Engineer: Which two sequences are we working with?

Analyst: The target is a bacterial histidinol-phosphate transaminase, possibly a single domain of it: MGGAAAFEDREHFETTRNKVIESREVLVEQLQGKGFEVLPSAANFIFARHPQHDAAALAAKLREQGVIVRHFKQQRIAQFLRISIGTPEQHQALLEGLSDI
The binder is a 69-residue minibinder, and this is its starting sequence: SIKKKIYSKLKSVKDEGKRKEYLKIASRTFSKIPEEEYGAAEVAFNILEETGDAEAAEAILEIIIKENQ

The predicted pose of the binder on its target:
């Protein structure tokens, strides 16, 4: 089952418009499409967790690919990643690091 | 103590309106969670102080509160 059609449609109008509108909104939508729970935020970062993937393991995998995200030691929030909002290129690198989800 | 550190930091917020708001959030939070969760709450209050993003900070605090019920 191909669940990535919207992301893979490079000619699709939405990719161009998202680049103009809000890189955070695009990133949040892509993470939600991969099954992440994303907390509301107006700051330069977001908090996201995935019910089927361990945050520390994701952070370590992403770090090996040059993508730095933070996670927490405190048990109640340990599965949340803190992801800085950056450039579209940085967001693409993050999403590529999560391509097997 | 973590609670005293949080209050000390929030009391030093220069904007009076924000300072009052943050102290109210802290008081309500500490009334709803056990002491062992204060370290997790500190994460949210650091976010609040660093960014002023009460929505993000309260979302984290809500997770902590709900997971203790």
């Amino acid at each position: 089952m191909g669940g990535a059609a919207a992301f893979e449609d490079r000619e699709h109008f939405e990719t161009t418009r998202n680049k103009v509108i809000e890189s955070r909104e695009v990133l949040v939508e892509q993470l939600q499409g991969k099954g992440f729970e994303v907390l509301p935020s107006a700051a330069n970062f977001i908090f996201a967790r995935h019910p089927q993937h361990d945050a520390a393991a994701l952070a370590a995998k992403l770090r090996e690919q040059g993508v730095i995200v933070r996670h927490f030691k405190q048990q109640r929030i340990a599965q949340f990643l803190r992801i800085s909002i950056g450039t579209p290129e940085q967001h693409q690198a993050l999403l590529e690091g999560l391509s097997d989800i | 103590s973590i609670k005293k550190k949080i209050y000390s930091k929030l009391k030093s917020v220069k904007d009076e309106g924000k300072r009052k708001e943050y102290l109210k959030i802290a008081s309500r939070t500490f009334s709803k969670i056990p002491e062992e969760e204060y370290g997790a709450a500190e994460v949210a209050f650091n976010i609040l102080e660093e960014t002023g993003d009460a929505e993000a900070a309260e979302a984290i605090l809500e997770i902590i509160i709900k997971e203790n019920q």

Engineer: Where on the target does the binder sit?

Analyst: On a strand, F45 to F47, and the loops around it: E37 and L39 to A43 on one side, then R49, F72, Q74, R76, I77 and F80. In the starting model, binder helices 3 and 4 cover this site. Binder I47 and I60 lie against the phenylalanines, A59 sits on L39 and P40, D53 hydrogen-bonds in the S41–A43 loop, and E37 and E67 pair with arginines R76 and R49. All of this is in silico: the structures are modelled, and every verdict on binding is a prediction from the model's view of the interface, not a measurement.

Engineer: Trial 1 is S27D + T29S + A56Q, two mutations in helix 2 and one in helix 4. Does it likely improve, impair or maintain binding?

Analyst: Likely improves, by prediction. Positions 27 and 29 touch no target residue before or after. At 56, alanine only rests on target S41; glutamine also reaches P40 and hydrogen-bonds to S41 and to the backbone of F45. Binder D53 loses its hydrogen bond to S41, and I64 its contact with I77. Glutamine's longer, polar side chain may help, but the three mutations aren't separated. All three carry forward.

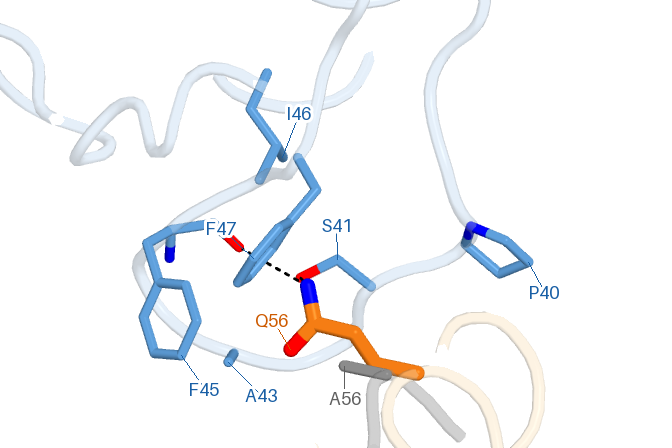
A56Q, with the old side chain in gray, the new one in orange and target residues, including P40, S41 and F45, in blue. These views use one predicted model apiece and draw its polar contacts as dashes; the discussion ignores those that don't recur across predictions.

Engineer: Trial 2 is K9Y + S29D + Q56A, in helices 1, 2 and 4. Should we consider it a downgrade from the current lead?

Analyst: Yes, a large predicted downgrade. K9 and S29 have no target contacts to lose, while Q56A gives up the hydrogen bonds to S41 and the F45 backbone. That loss may contribute, but the model settles on no reliable pose, and the mutations come together. The current lead stays.

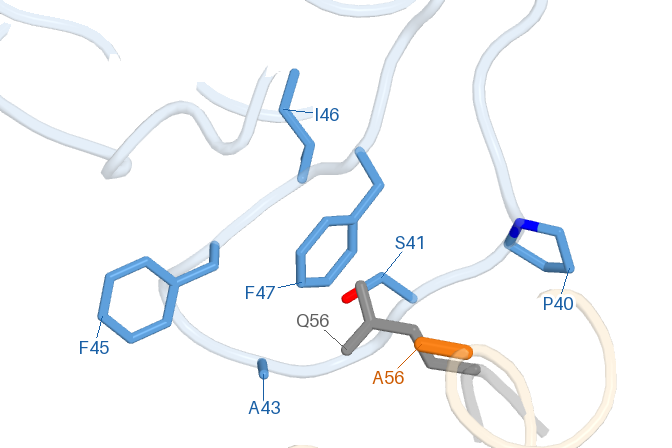
Q56A, drawn with target residues including P40, S41 and F45.

Engineer: Trial 3 is A40N + Q56S, in helices 3 and 4. Would it leave the binder binding any differently from the current lead?

Analyst: Yes, much more weakly, the model predicts. A40 sits against target Q74 and I77, where asparagine is bulkier and more polar. Serine at 56 is polar too, but shorter than glutamine. Either change could hurt; without a dependable pose, the trial can't say which. Neither is kept.

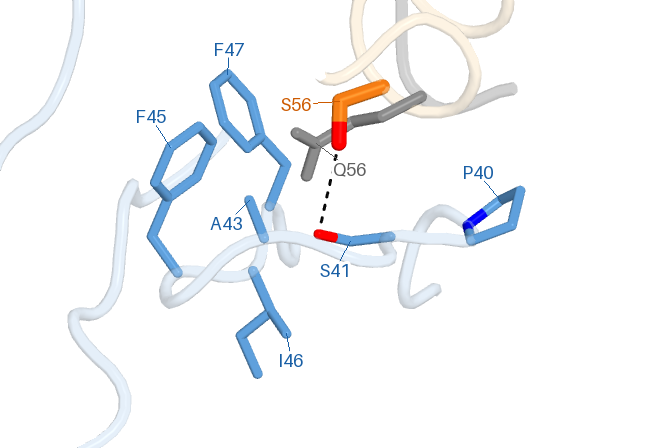
Q56S, drawn with target residues including P40, S41 and F45.

Engineer: Trial 4 is K5E alone, in helix 1. Does it represent an improvement in binding?

Analyst: Yes, a predicted improvement. Yet residue 5 touches nothing on the target, as lysine or as glutamate, so the contacts don't explain the gain. K5E joins the current lead.

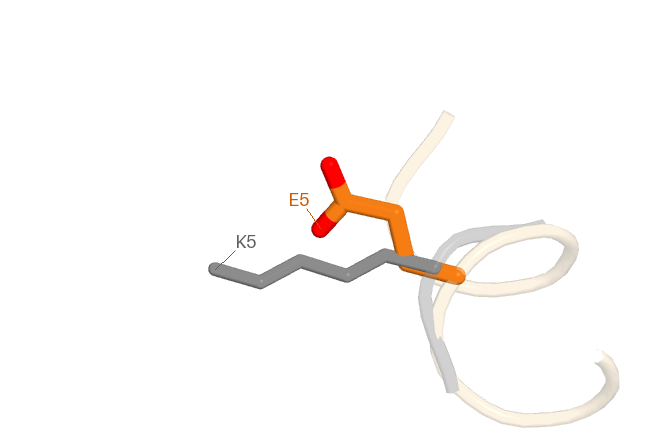
K5E, with no target residue close enough to be drawn.

Engineer: Trial 5 is A59Q + E67R, both in helix 4. What is your verdict: a help, a hindrance, or neither?

Analyst: A hindrance, and a large one by prediction. A59 fits against target L39 and P40; E67 packs on R76 and forms a salt bridge with R49. Arginine at 67 would put positive charge beside two target arginines, a likely source of repulsion. The bulkier glutamine may also matter, and the pair can't be untangled here. Both are dropped.

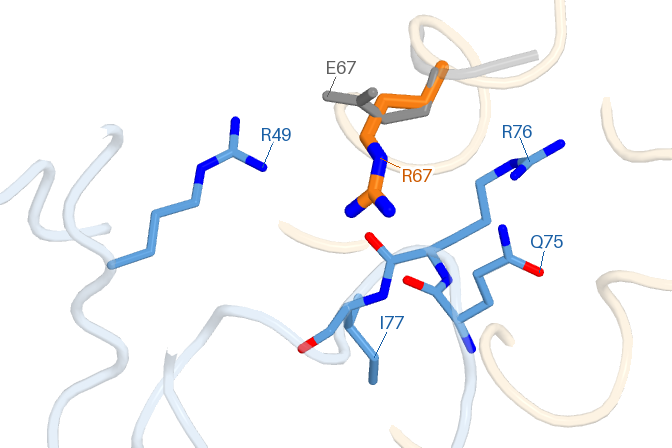
E67R laid onto the earlier design's pose, near target R49 and R76.

Engineer: Trial 6 is A59K by itself. Does the binder become less sticky toward the target?

Analyst: Yes, far less sticky, according to the prediction. This time position 59 stands alone. Alanine is small and nonpolar where it meets L39 and P40; lysine is long and charged, which probably suits that spot poorly. The new pose is too uncertain to show where the lysine goes. The current lead keeps A59.

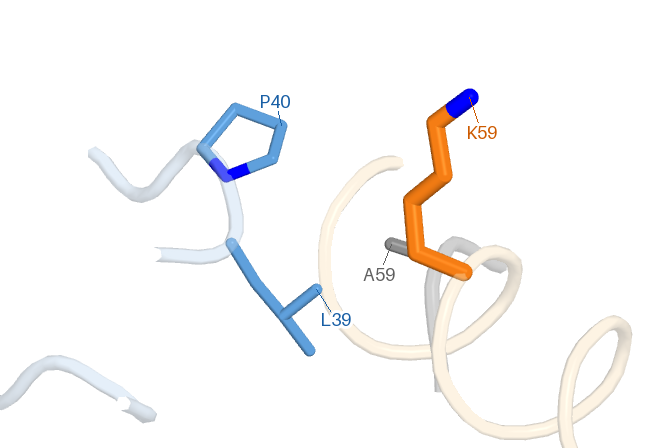
A59K, drawn with target L39 and P40.

Engineer: Trial 7 is E49A, in helix 3. Does it likely improve, impair or maintain binding?

Analyst: Likely improves, in the model's estimate. Residue 49 has no target contact in either version, and Q56 even loses its hydrogen bond to the F45 backbone. The listed contacts therefore don't account for the gain. E49A is carried forward.

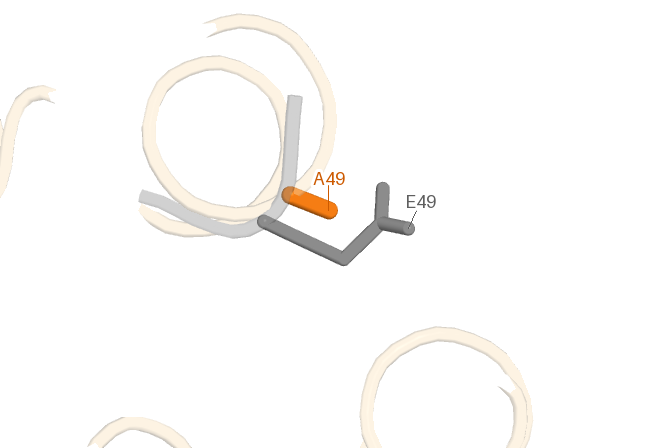
E49A, with no target residue close enough to be drawn.

Engineer: Trial 8 is I47K, also in helix 3. Is it a downgrade from the current lead?

Analyst: Yes, a steep downgrade, as predicted. I47 lies against target F45 and F47. Lysine leaves both and rests on P40 instead, in a shifted binding pose. A charged side chain is probably a poor partner for two phenylalanines. I47 stays.

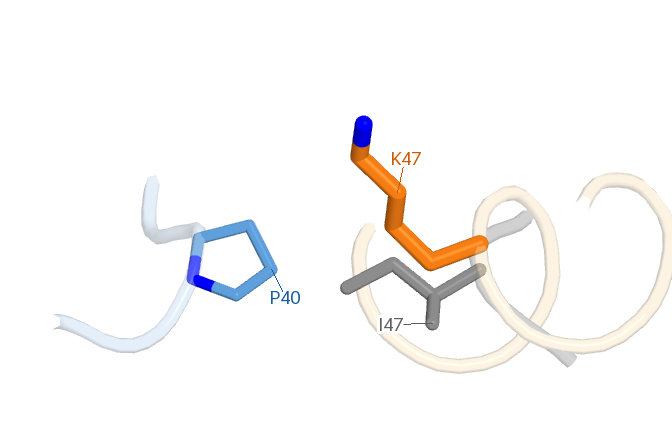
I47K, with the old binder laid onto the new pose, near target P40.

Engineer: Trial 9 is I60V, in helix 4. Would it leave the binder binding any differently?

Analyst: Yes, much more weakly, by prediction, though the contacts look healthy. Valine still meets target F47, binder T51 gains A43, and Q56 gains F47. Valine is slightly smaller than isoleucine, so it may fill the space less well, but the contact list doesn't explain so large a drop. I60 remains.

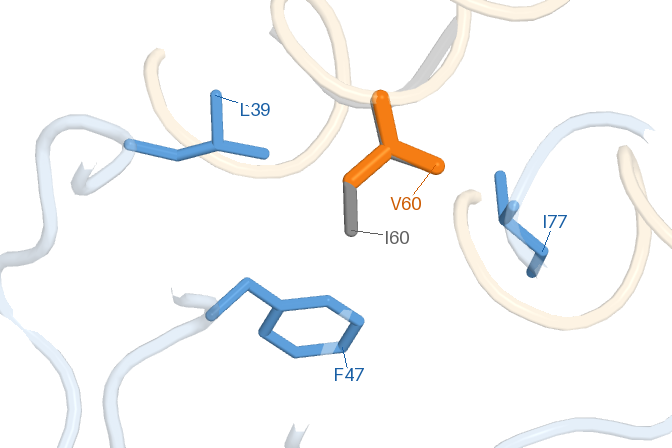
I60V, drawn with target L39, F47 and I77.

Engineer: Trial 10 is D53L, in the loop between helices 3 and 4. Does it represent an improvement?

Analyst: No, a large predicted regression. D53 hydrogen-bonds to the backbone of target A42 and A43 and packs on both. Leucine's side chain can't form hydrogen bonds, which likely costs the binder its hold on that loop. No trustworthy pose emerges to show what replaces it. D53 is retained.

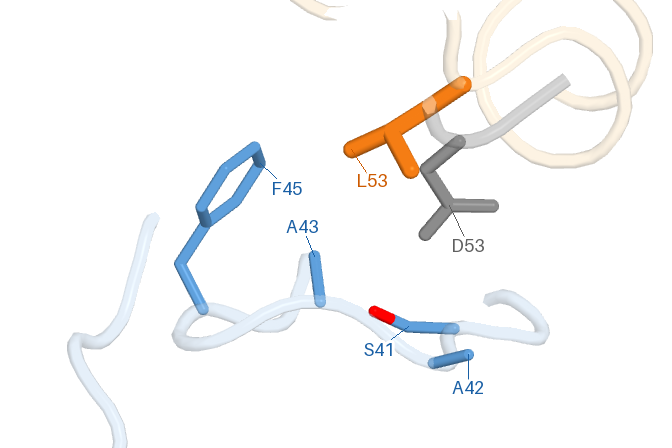
D53L, drawn with target S41, A42, A43 and F45.

Engineer: Trial 11 is I47L, a gentler swap at 47. A help, a hindrance, or neither?

Analyst: A hindrance, again predicted to be large. Leucine still packs on F45 and F47, and Q56 picks up F47, while binder V43 loses it. Leucine is as greasy as isoleucine but branches differently, so shape may matter here; the contacts alone don't settle it. The current lead is unchanged.

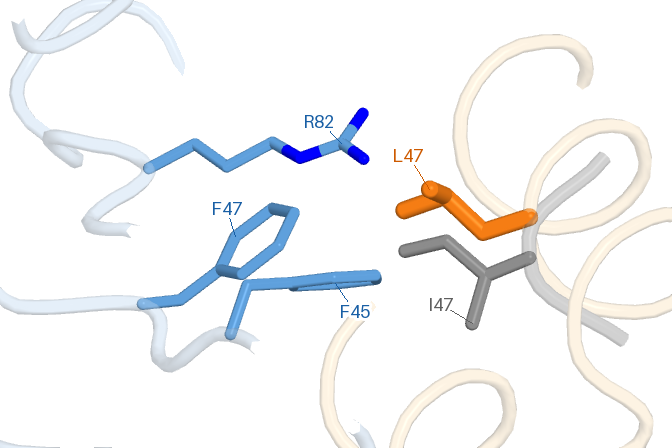
I47L, drawn with target F45, F47 and R82.

Engineer: Trial 12 is K3E + E37K, in helix 1 and in the loop before helix 3. Does the binder become less sticky?

Analyst: Yes, much less sticky, the model expects. K3 touches nothing on the target, but E37 packs on R76 and forms a salt bridge with it. Lysine there would set positive against positive, a plausible cause, though K3E changes alongside it and the pose is unreliable. Both are set aside.

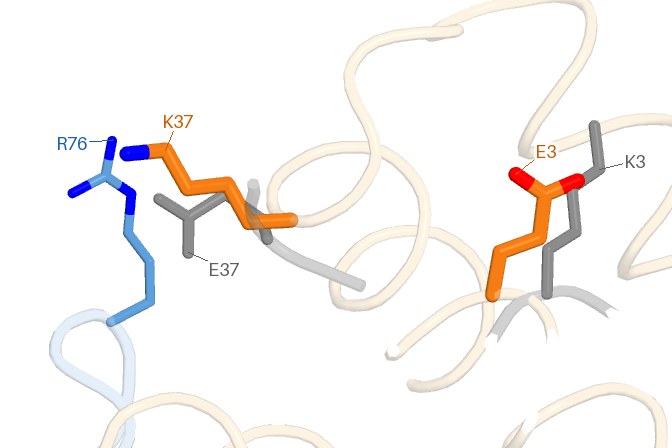
E37K and K3E laid onto the earlier design's pose, near target R76.

Engineer: Trial 13 is V43T + D53L + Q56M, spanning helix 3, the loop and helix 4. Does it likely improve, impair or maintain binding?

Analyst: Likely impairs, and severely, by prediction. V43 packs on target F47, F72 and I77, D53 holds the A42–A43 backbone, and Q56 sits on S41 and F45. D53L is already predicted to be very harmful alone, so this trial says little about threonine at 43 or methionine at 56. None is kept.

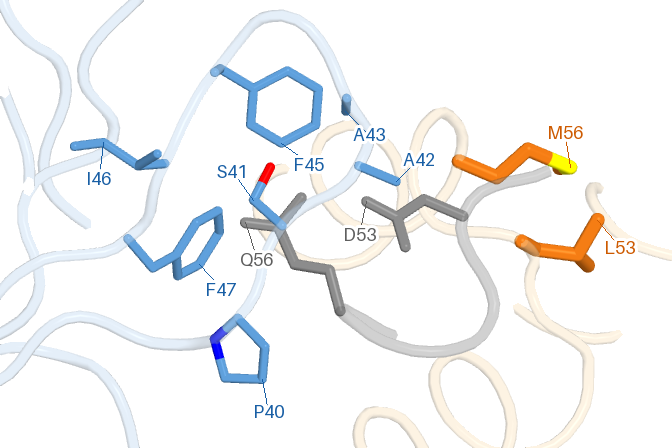
Q56M and D53L laid onto the earlier design's pose, near target residues including S41, A42, A43 and F45.

Engineer: Trial 14 is E37Y + A40S + I47P, one in the loop and two in helix 3. Is it a downgrade?

Analyst: Yes, a major one, as modelled. Tyrosine at 37 loses R76 altogether, serine at 40 trades Q74 and I77 for F45, and proline at 47 trades F45 and F47 for L39. The whole pose changes. Proline tends to disrupt helices, a likely contributor, but the three can't be separated. The current lead stands.

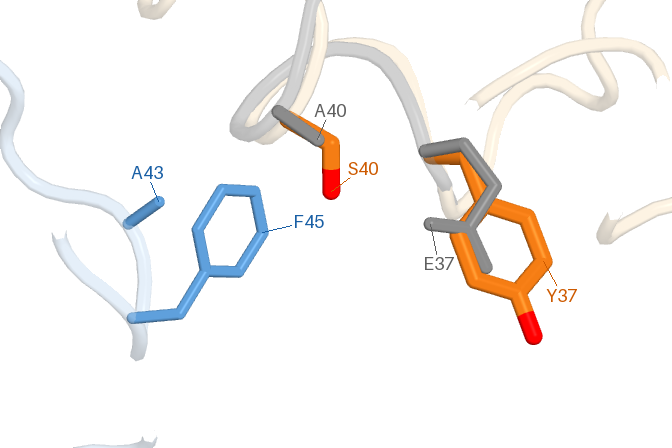
A40S and E37Y, with the old binder laid onto the new pose, near target A43 and F45.

Engineer: Trial 15 is E21K + E37D, in helix 2 and the loop. Would it leave the binder binding any differently?

Analyst: Yes, more strongly, by prediction. Aspartate keeps the negative charge at 37, along with the packing and salt bridge to target R76. K21, like E21, touches nothing on the target. The contacts are essentially unchanged, so they don't explain the gain or say which mutation brings it. Both carry forward.

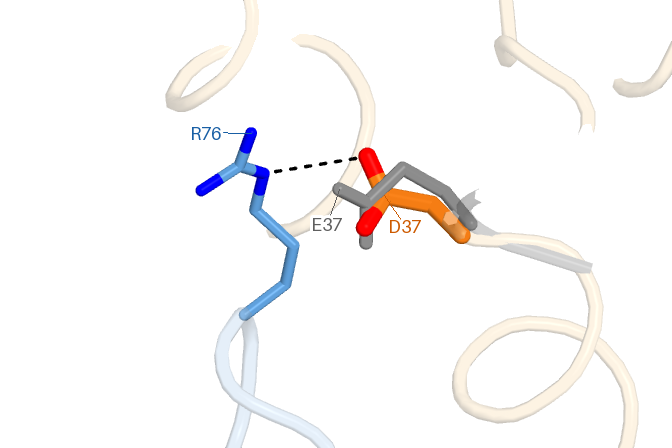
E37D, drawn with target R76.

Engineer: Trial 16 is I47M + D53V + Q56V, in helix 3, the loop and helix 4. Does it represent an improvement?

Analyst: No, a large predicted regression. Valine at 53 and 56 removes the side chains that hydrogen-bond to the A42–A43 backbone and to S41, and methionine replaces the isoleucine on F45 and F47. Losing those polar groups probably hurts, but the shares can't be divided, and no firm pose appears. All three are rejected.

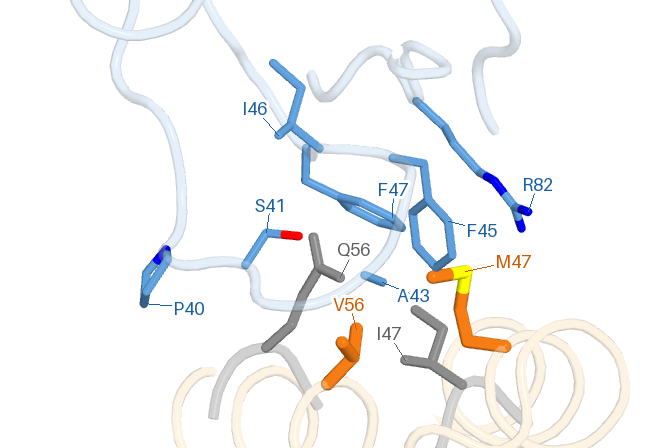
Q56V and I47M laid onto the earlier design's pose, near target residues including S41, F45 and F47.

Engineer: That is the last trial. Which design is the overall best?

Analyst: The lead from trial 15, predicted to be far better than the start. It carries S27D, T29S, A56Q, K5E, E49A, E21K and E37D: SIKKEIYSKLKSVKDEGKRKKYLKIADRSFSKIPEEDYGAAEVAFNILAETGDAEQAEAILEIIIKENQ

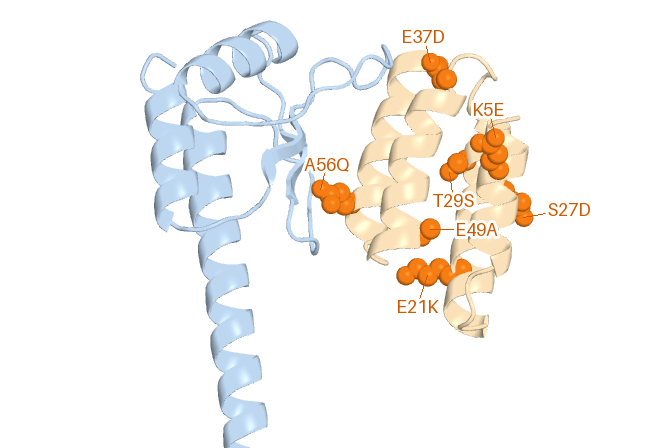
The whole final complex, target in pale blue and binder in pale orange, with side chains that differ from the start as orange spheres.

Engineer: So what does this target want from a binder?

Analyst: The predictions favor a greasy center with polar and charged grips around it. For the target's F45 and F47, keep isoleucine at 47 and 60: even leucine at 47 and valine at 60 are predicted to be far worse. V43 adds greasy contact with F47, F72 and I77, though its own importance is never isolated.

At 59, keep alanine against L39 and P40; lysine alone is heavily penalized. A40 also looks best left small and nonpolar, but its replacements always come with other mutations.

In the S41–A43 loop, keep D53 for its backbone hydrogen bonds, since leucine alone fails badly in the model. Glutamine at 56 goes with the better designs, though no trial isolates it.

Near R49 and R76, favor acids: aspartate or glutamate at 37, glutamate at 67. Avoid positive charge there, with the caution that those swaps are tested only in company. Finally, K5E and E49A are each predicted to help without touching the target, so residues away from the interface are worth testing too, even when the contacts can't say why.